Student: A phenylalanine juts from a helix of this target, a two-component transcriptional regulator of the winged helix family, and the starting nanobody gathers around its ring.

The target, possibly just one domain of the protein, reads: MSNKTTILLAEDEPALGQIIKESLETRNFNVLLCENGEIALETYNLQKPELLVLDVMMPKKDGFTLAKEIRETDNEIPIIFLTAKSQTQDVVEGFHIGGNDYLKKPFSIEELIVRINNLLKRTKTQKASEIINLANYSFNFPKQLLQFKDQEPQQLTHREAHLLFHLAKNRNKVLDRSLILNKLWGSDDFFNGRSMDVFITKLRKKLKQDETIQIINVRGFGYKLIC

The starting nanobody reads: QVQLVESGGGSVQAGGSLRLSCAASGSVSDFDAVGWFRQAPGKEREGVAALYLILDEPYYANSVKGRFTVSLDNAKNTVYLQMNSLKPEDTALYYCAAIDLDKPPLSPGGYYAYWGQGTQVTVSA

Structure prediction before any mutation:
Amino acid sequence: MSNKTTILLAEDEPALGQIIKESLETRNFNVLLCENGEIALETYNLQKPELLVLDVMMPKKDGFTLAKEIRETDNEIPIIFLTAKSQTQDVVEGFHIGGNDYLKKPFSIEELIVRINNLLKRTKTQKASEIINLANYSFNFPKQLLQFKDQEPQQLTHREAHLLFHLAKNRNKVLDRSLILNKLWGSDDFFNGRSMDVFITKLRKKLKQDETIQIINVRGFGYKLIC
Amino acid sequence: QVQLVESGGGSVQAGGSLRLSCAASGSVSDFDAVGWFRQAPGKEREGVAALYLILDEPYYANSVKGRFTVSLDNAKNTVYLQMNSLKPEDTALYYCAAIDLDKPPLSPGGYYAYWGQGTQVTVSA
């Protein structure tokens, strides 16, 4: 297990992406280089990066669209946009989407590193506010930890944590089956079609110590967390 | 890691039965799902039967429901496919798979899975 900070870098220009990746790796970062927004979103969901460096102009899914989707479940991960655009409106749009900083091209690698380090410092001081209470459970979504009262926290897998987050965010409302299958697994094909059921079963077992929590099956539609 | 070895294939006349076995070198219980796929010549590989290890009921393709039964013997670490009332349309190379639903697929539209090499089933009219 590396103790290096993991950065997701979404840049579709191979030469620039490789230069940035290599430069950051000399500064003791682990860099996940993604060539487009679709790969970046998949990589984000499966490999818990601690900071995102997103090129705005990318094929398949641009940087702003990617950030909007990530902000649906992650309001805290620092996002730095790389942009050739210099207009004030583009800067304002990036800020409203939930970007934390932006850097105009061309930029120095040293400037990028300074901005990365500054944002990482801020994130550490703010993570305590991300606890979601579920009756007698405390759910730390960013760390994927679920704790009953004062017992030892248990580690959730990425998909367990993200499913629980969506259920909790929409508590007492039906969470649509097809929407979540496509969001978390990319499809609802033969094996994936029952994937939600598998992880609901896993979550029910991990939530069993509090009888007031129920995850009910609304047949034909999805699941609802009652808390 | 797991290695999967299928056996039990062969030739049979329509209406007959075969039982396929899939022996695993590692624990099958480490995976979220196990099951069987098949591929007929010139066709894409299709799902046949699946066990989701923490769910109560197996899942079957409509074309085999009522005729095929998938099961797991934990003591022998072996997945079975009992195939009854076989039809010529069931002729295919049958693959066993062990699937981790938590991990990204190894290719677009696929699964993070370990596959066997397959066993041939041929059903004559």

How does one hold the other?

Tutor: All the structures here are computed, and the effect of each swap is inferred from those predictions rather than measured. Numbering runs sequentially along each chain, with no antibody scheme. That ring is the target's Phe191, surrounded by the binder's Ala33, Phe37, Ala50, Tyr52, Ile99 and Tyr111. Nearby, the binder's Ile54, Leu55 and Leu101 cover the target's Val198, while its Asp32 and Asp102 form salt bridges with the target's Lys202.

Student: What happens with the binder's Gly109 to Trp, in CDR3?

Tutor: Predicted binding is much weaker. Gly109 only grazes the target's Asp189, and with tryptophan the complex has no reliable placement. A large ring may not fit the loop as it sits in this design. The starting sequence remains the current lead.

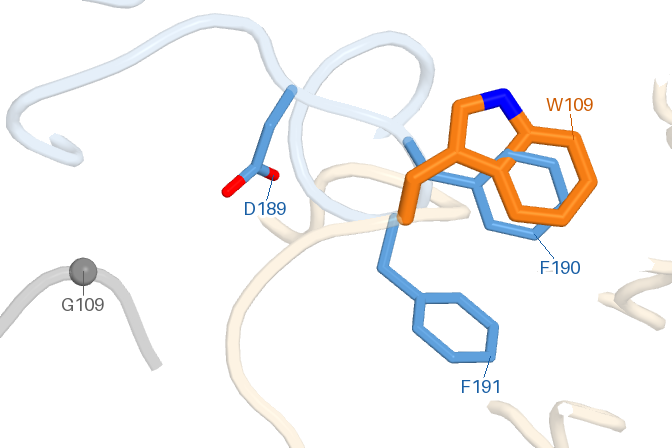
Gly109 to Trp is overlaid on the earlier pose near Asp189, Phe190 and Phe191, with the old side chain gray, the new one orange and target residues blue. In every panel, a dashed line is a polar contact in that particular model; the text counts only contacts that most of the models share.

Student: How about Leu101 to Gln with Asp102 to Gly, in the same loop?

Tutor: Computed binding falls steeply, so neither is kept. Leu101 rests against the target's Ser195, Val198 and Phe199, and its backbone hydrogen-bonds to Arg159 and Trp185. Asp102 hydrogen-bonds to the target's Thr157 and Arg159 besides pairing with Lys202. The variant has no dependable pose. Glutamine brings a polar amide to a greasy patch and glycine removes a charge, so either could be responsible.

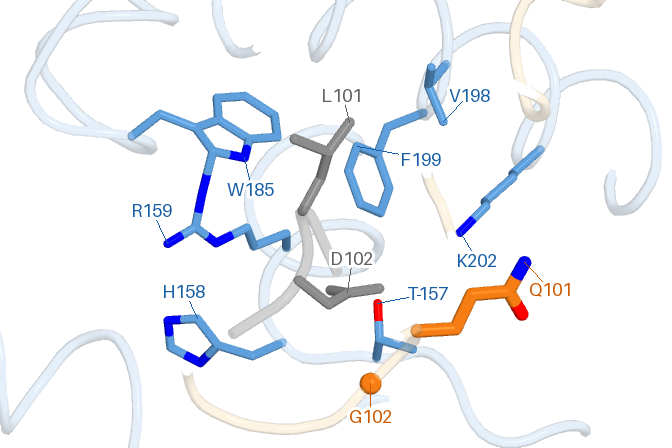
Leu101 to Gln and Asp102 to Gly are overlaid on the earlier pose beside the target's Thr157, Arg159, Val198, Phe199 and Lys202.

Student: And Tyr59 to Phe, in CDR2?

Tutor: Predicted binding is essentially unchanged, and the current lead stands. Both rings lie against the target's Phe190, which suggests the tyrosine hydroxyl adds little.

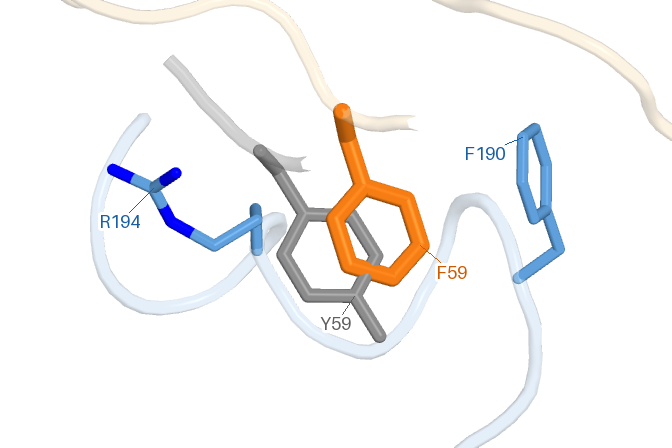
Tyr59 to Phe is shown with the target's Phe190 and Arg194.

Student: What about Leu55 to Phe, Pro105 to Glu and Gly109 to Asp together?

Tutor: They send computed binding far down and are dropped. Leu55 in CDR2 leans on the target's Arg194, Asp197 and Val198, while Pro105 has no lasting contact and Gly109 just brushes Asp189. The new placement is too uncertain to read. Crowding at position 55, a loosened CDR3 or repulsion from Asp189 are all possible.

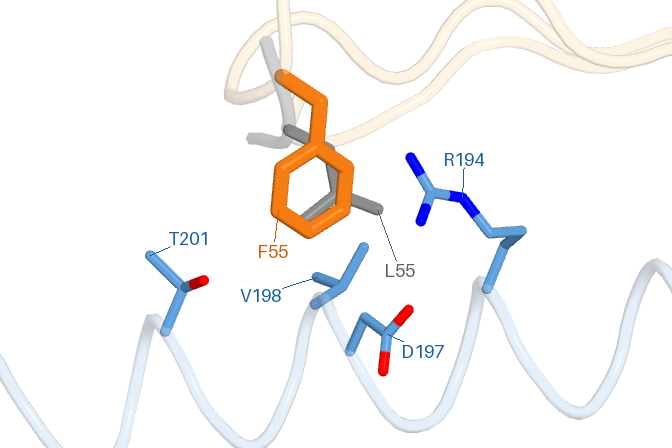
Leu55 to Phe is shown among the target's Arg194, Asp197, Val198 and Thr201.

Student: What does Tyr59 to Asp do?

Tutor: Predicted binding is stronger, and this variant becomes the current lead. Where tyrosine rests on the target's Phe190, aspartate only skims Phe190 and Arg194. Elsewhere, the binder's Ala33 leaves Phe191, Ile54 leaves Lys202, and Tyr52 loses its hydrogen bond to the Phe190 backbone. These contacts don't explain the gain, though a negative charge near Arg194 may help.

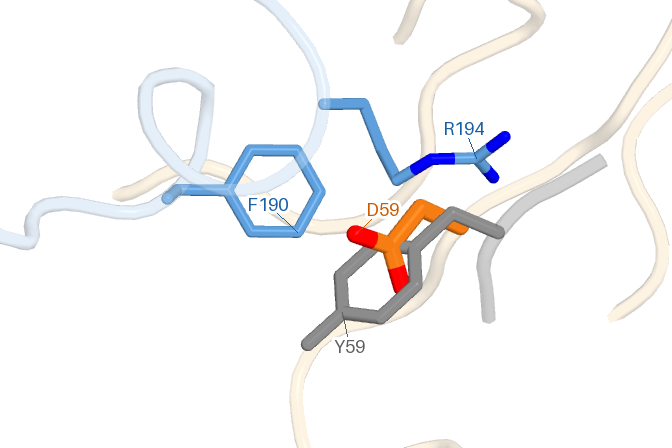
Tyr59 to Asp is shown beside the target's Phe190 and Arg194.

Student: And Leu53 to Ile with Asp59 to Tyr?

Tutor: Computed binding goes down, so the current lead keeps Leu53 and Asp59. Leu53 in CDR2 has no regular target contact, Asp59 lies lightly against Phe190 and Arg194, and the variant settles into no clear pose. Restoring tyrosine undoes the previous gain, which plausibly accounts for the drop, but isoleucine's share is unknown.

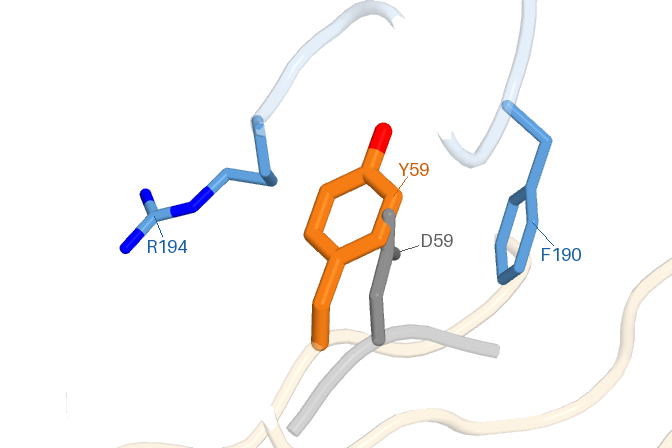
Asp59 to Tyr is shown next to the target's Phe190 and Arg194.

Student: How do Leu55 to Tyr and Leu101 to Gln fare?

Tutor: Far weaker binding is predicted, and both are discarded. The two leucines flank the target's Val198, with Leu55 also reaching Arg194 and Asp197, and Leu101 reaching Ser195 and Phe199. No trustworthy pose remains. Glutamine at 101 again accompanies a large loss, consistent with that patch preferring a nonpolar partner, although the bulky tyrosine could also be at fault.

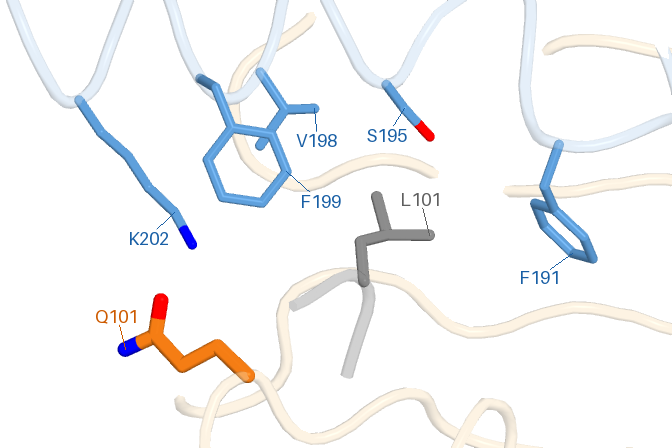
Leu101 to Gln is overlaid on the earlier pose near the target's Ser195, Val198 and Phe199.

Student: What about Tyr52 to Phe, Glu57 to Asp and Leu101 to Met?

Tutor: Computed binding rises sharply, and all three enter the current lead. Phe52 gives up tyrosine's hydrogen bond to the target's Phe191 backbone but still touches Phe191, Arg194 and Val198, and adds Phe190. Asp57 keeps glutamate's salt bridge to Arg194 on a shorter side chain. Met101 covers Ser195, Val198 and Phe199 as leucine does, without the backbone hydrogen bond to Arg159.

The pose also shifts. The binder's Asp59 gains a salt bridge to Arg194, Ala33 returns to Phe191 and Ala61 meets Phe190, while Asp102 leaves Thr157 and Phe199. Flexible methionine and a less polar ring may let the binder seat better, but no single swap can take the credit.

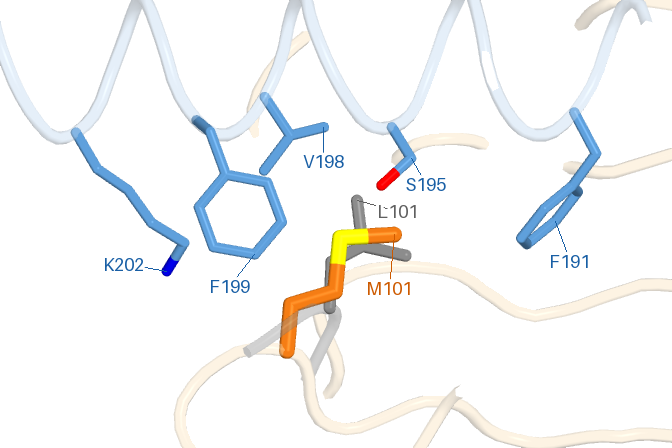
Leu101 to Met is shown with the target's Phe191, Ser195, Val198, Phe199 and Lys202.

Student: And Asp32 to Glu, Phe52 to Asn and Leu55 to Phe?

Tutor: Predicted binding is much weaker, leaving the current lead in place. In the lead, Asp32 of CDR1 pairs with the target's Lys202, Phe52 spans Phe190, Phe191, Arg194 and Val198, and Leu55 touches Asp197 and Val198. The variant cannot be placed with confidence. Trading a buried ring for a small amide seems costly, though a longer acid or a bulkier residue 55 may contribute.

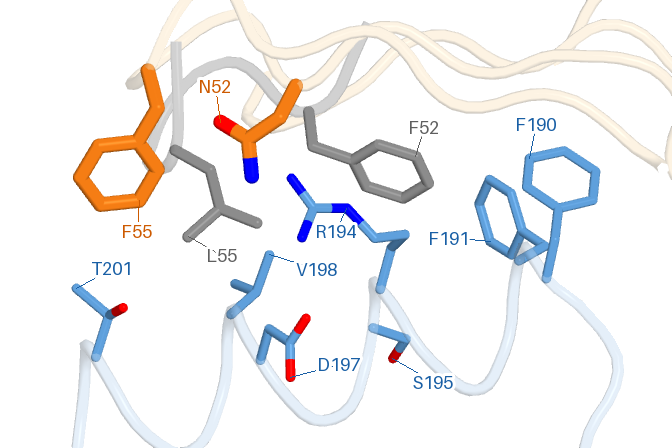
Leu55 to Phe and Phe52 to Asn are overlaid on the earlier pose by the target's Phe190, Phe191, Arg194, Asp197 and Val198.

Student: What comes of Met101 to Asn with Leu106 to Phe?

Tutor: A large drop in computed binding rules the pair out. Met101 lies on the target's Ser195, Val198 and Phe199, whereas Leu106 in CDR3 hardly reaches its Asn45. With the swaps, the pose is unresolved. Short, polar asparagine probably covers that patch poorly, echoing glutamine, but again the swap has company.

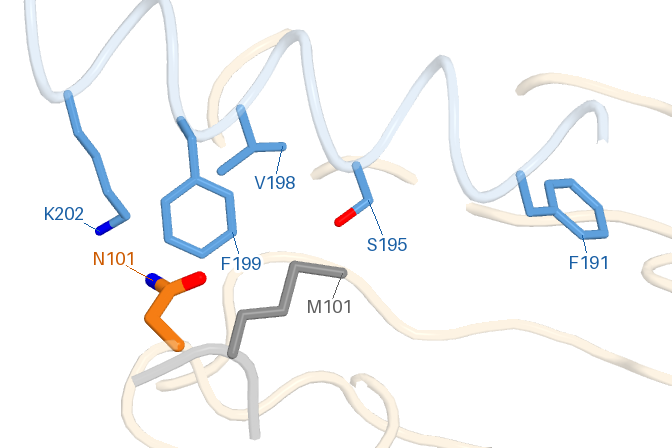
Met101 to Asn is shown near the target's Ser195, Val198 and Phe199.

Student: How about Asp32 to Val with Leu55 to Lys?

Tutor: Here predicted binding is far weaker, and neither carries forward. Valine cannot make Asp32's salt bridge to the target's Lys202. Lysine at 55 might pair with Asp197, but it also brings a charge to Leu55's spot on Val198, near the positive Arg194. Without a credible pose, these remain guesses.

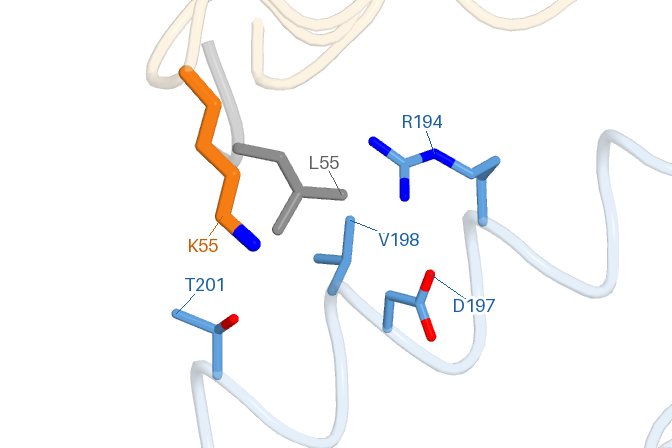
Leu55 to Lys is overlaid on the earlier pose among the target's Arg194, Asp197, Val198 and Thr201.

Student: And Leu53 to Ile with Gly109 to Trp?

Tutor: Computed binding goes up, making this the current lead. Residue 53 has no steady hold on the target before or after. Gly109's backbone hydrogen bond to the target's Arg159 gives way to Trp109 resting on Trp185 and Gly186. The pose moves, and the binder's Tyr111 loses a hydrogen bond to Ser195.

The same tryptophan sharply weakens predicted binding in the starting design, where position 109 lies by Asp189. The intervening swaps, or Ile53, may give its ring a surface to settle on.

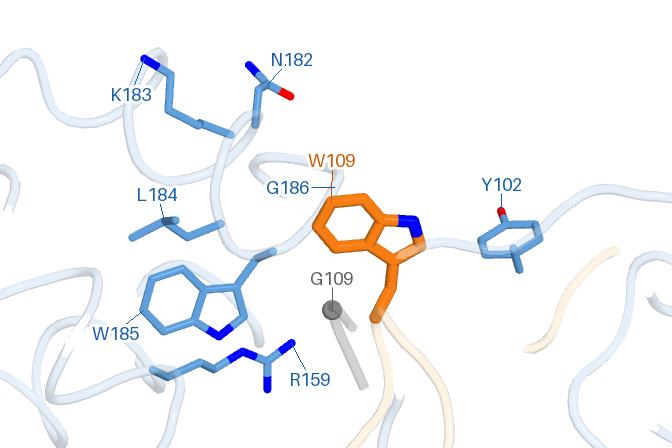
Gly109 to Trp is shown near the target's Arg159, Trp185 and Gly186, with the old binder laid onto the new pose.

Student: What does Pro58 to Ser do?

Tutor: Predicted binding holds about level, and the current lead keeps proline. Neither residue at this CDR2 position consistently reaches the target, and the proline's rigidity appears dispensable.

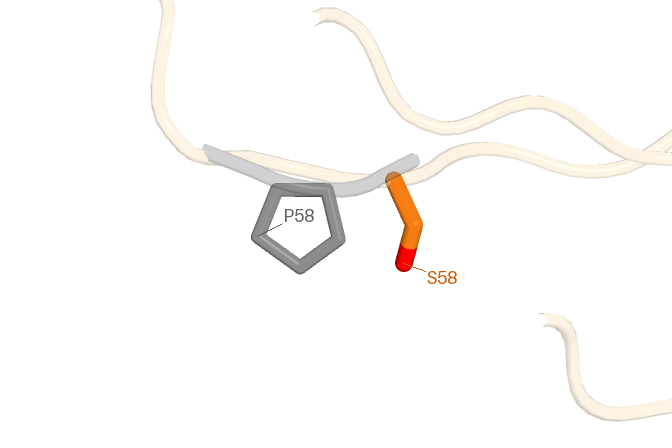
Pro58 to Ser is shown with no target residue close enough to draw.

Student: And Met101 to Leu with Tyr111 to Phe?

Tutor: Computed binding goes down a long way, so both are set aside. The pose shifts, and Leu101 keeps the target's Val198 and Phe199 but loses Ser195. Tyr111 in CDR3 hydrogen-bonds to the target's Trp185 and Asn192 and rests against Trp185, Phe191 and Ser195, whereas phenylalanine retains only Phe191. Leucine serves in earlier leads, so the missing hydroxyl is a natural suspect, though the two effects aren't separated.

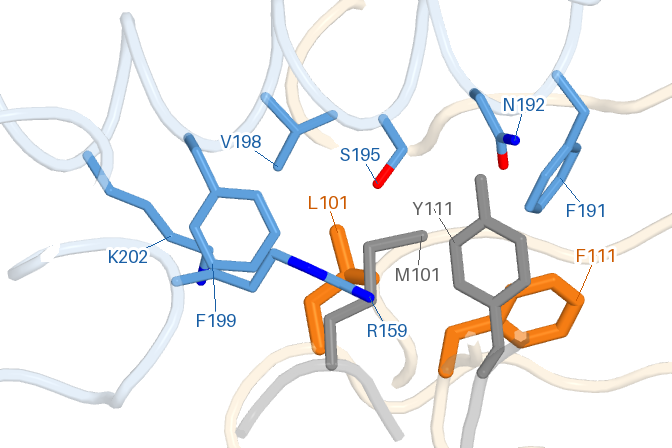
Met101 to Leu and Tyr111 to Phe are shown with the target's Phe191, Asn192, Ser195, Val198 and Phe199.

Student: Which design comes out best overall?

Tutor: The one carrying Phe52, Ile53, Asp57, Asp59, Met101 and Trp109. Its predicted binding is far stronger than the start's, and its interface is modelled with confidence.

Its sequence is: QVQLVESGGGSVQAGGSLRLSCAASGSVSDFDAVGWFRQAPGKEREGVAALFIILDDPDYANSVKGRFTVSLDNAKNTVYLQMNSLKPEDTALYYCAAIDMDKPPLSPWGYYAYWGQGTQVTVSA

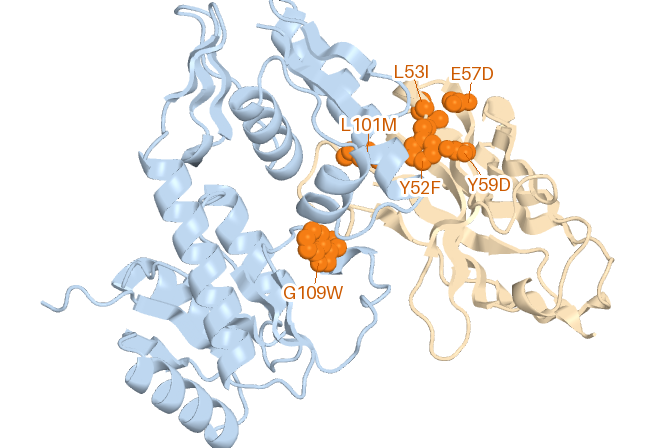
The whole final complex is shown with the target pale blue, the binder pale orange and side chains that differ from the start as orange spheres.

Student: So what does this target want from a binder?

Tutor: The predictions favor a largely nonpolar cradle for the target's Phe191 and Val198: a ring at binder position 52, aliphatic side chains at 54, 55 and 99, and methionine at 101 reaching Phe199. Around it they favor acids, with Asp57 and Asp59 facing the target's Arg194, and Asp32 and Asp102 facing its Lys202. By the target's Trp185 they favor Tyr111 with its hydroxyl, and tryptophan at 109, though only alongside the other retained swaps.

They argue against amides at 52 or 101, aromatics or lysine at 55, replacing Asp32 or Asp102, and phenylalanine at 111. Each of those appears only in combination with other swaps, so these cautions are tentative.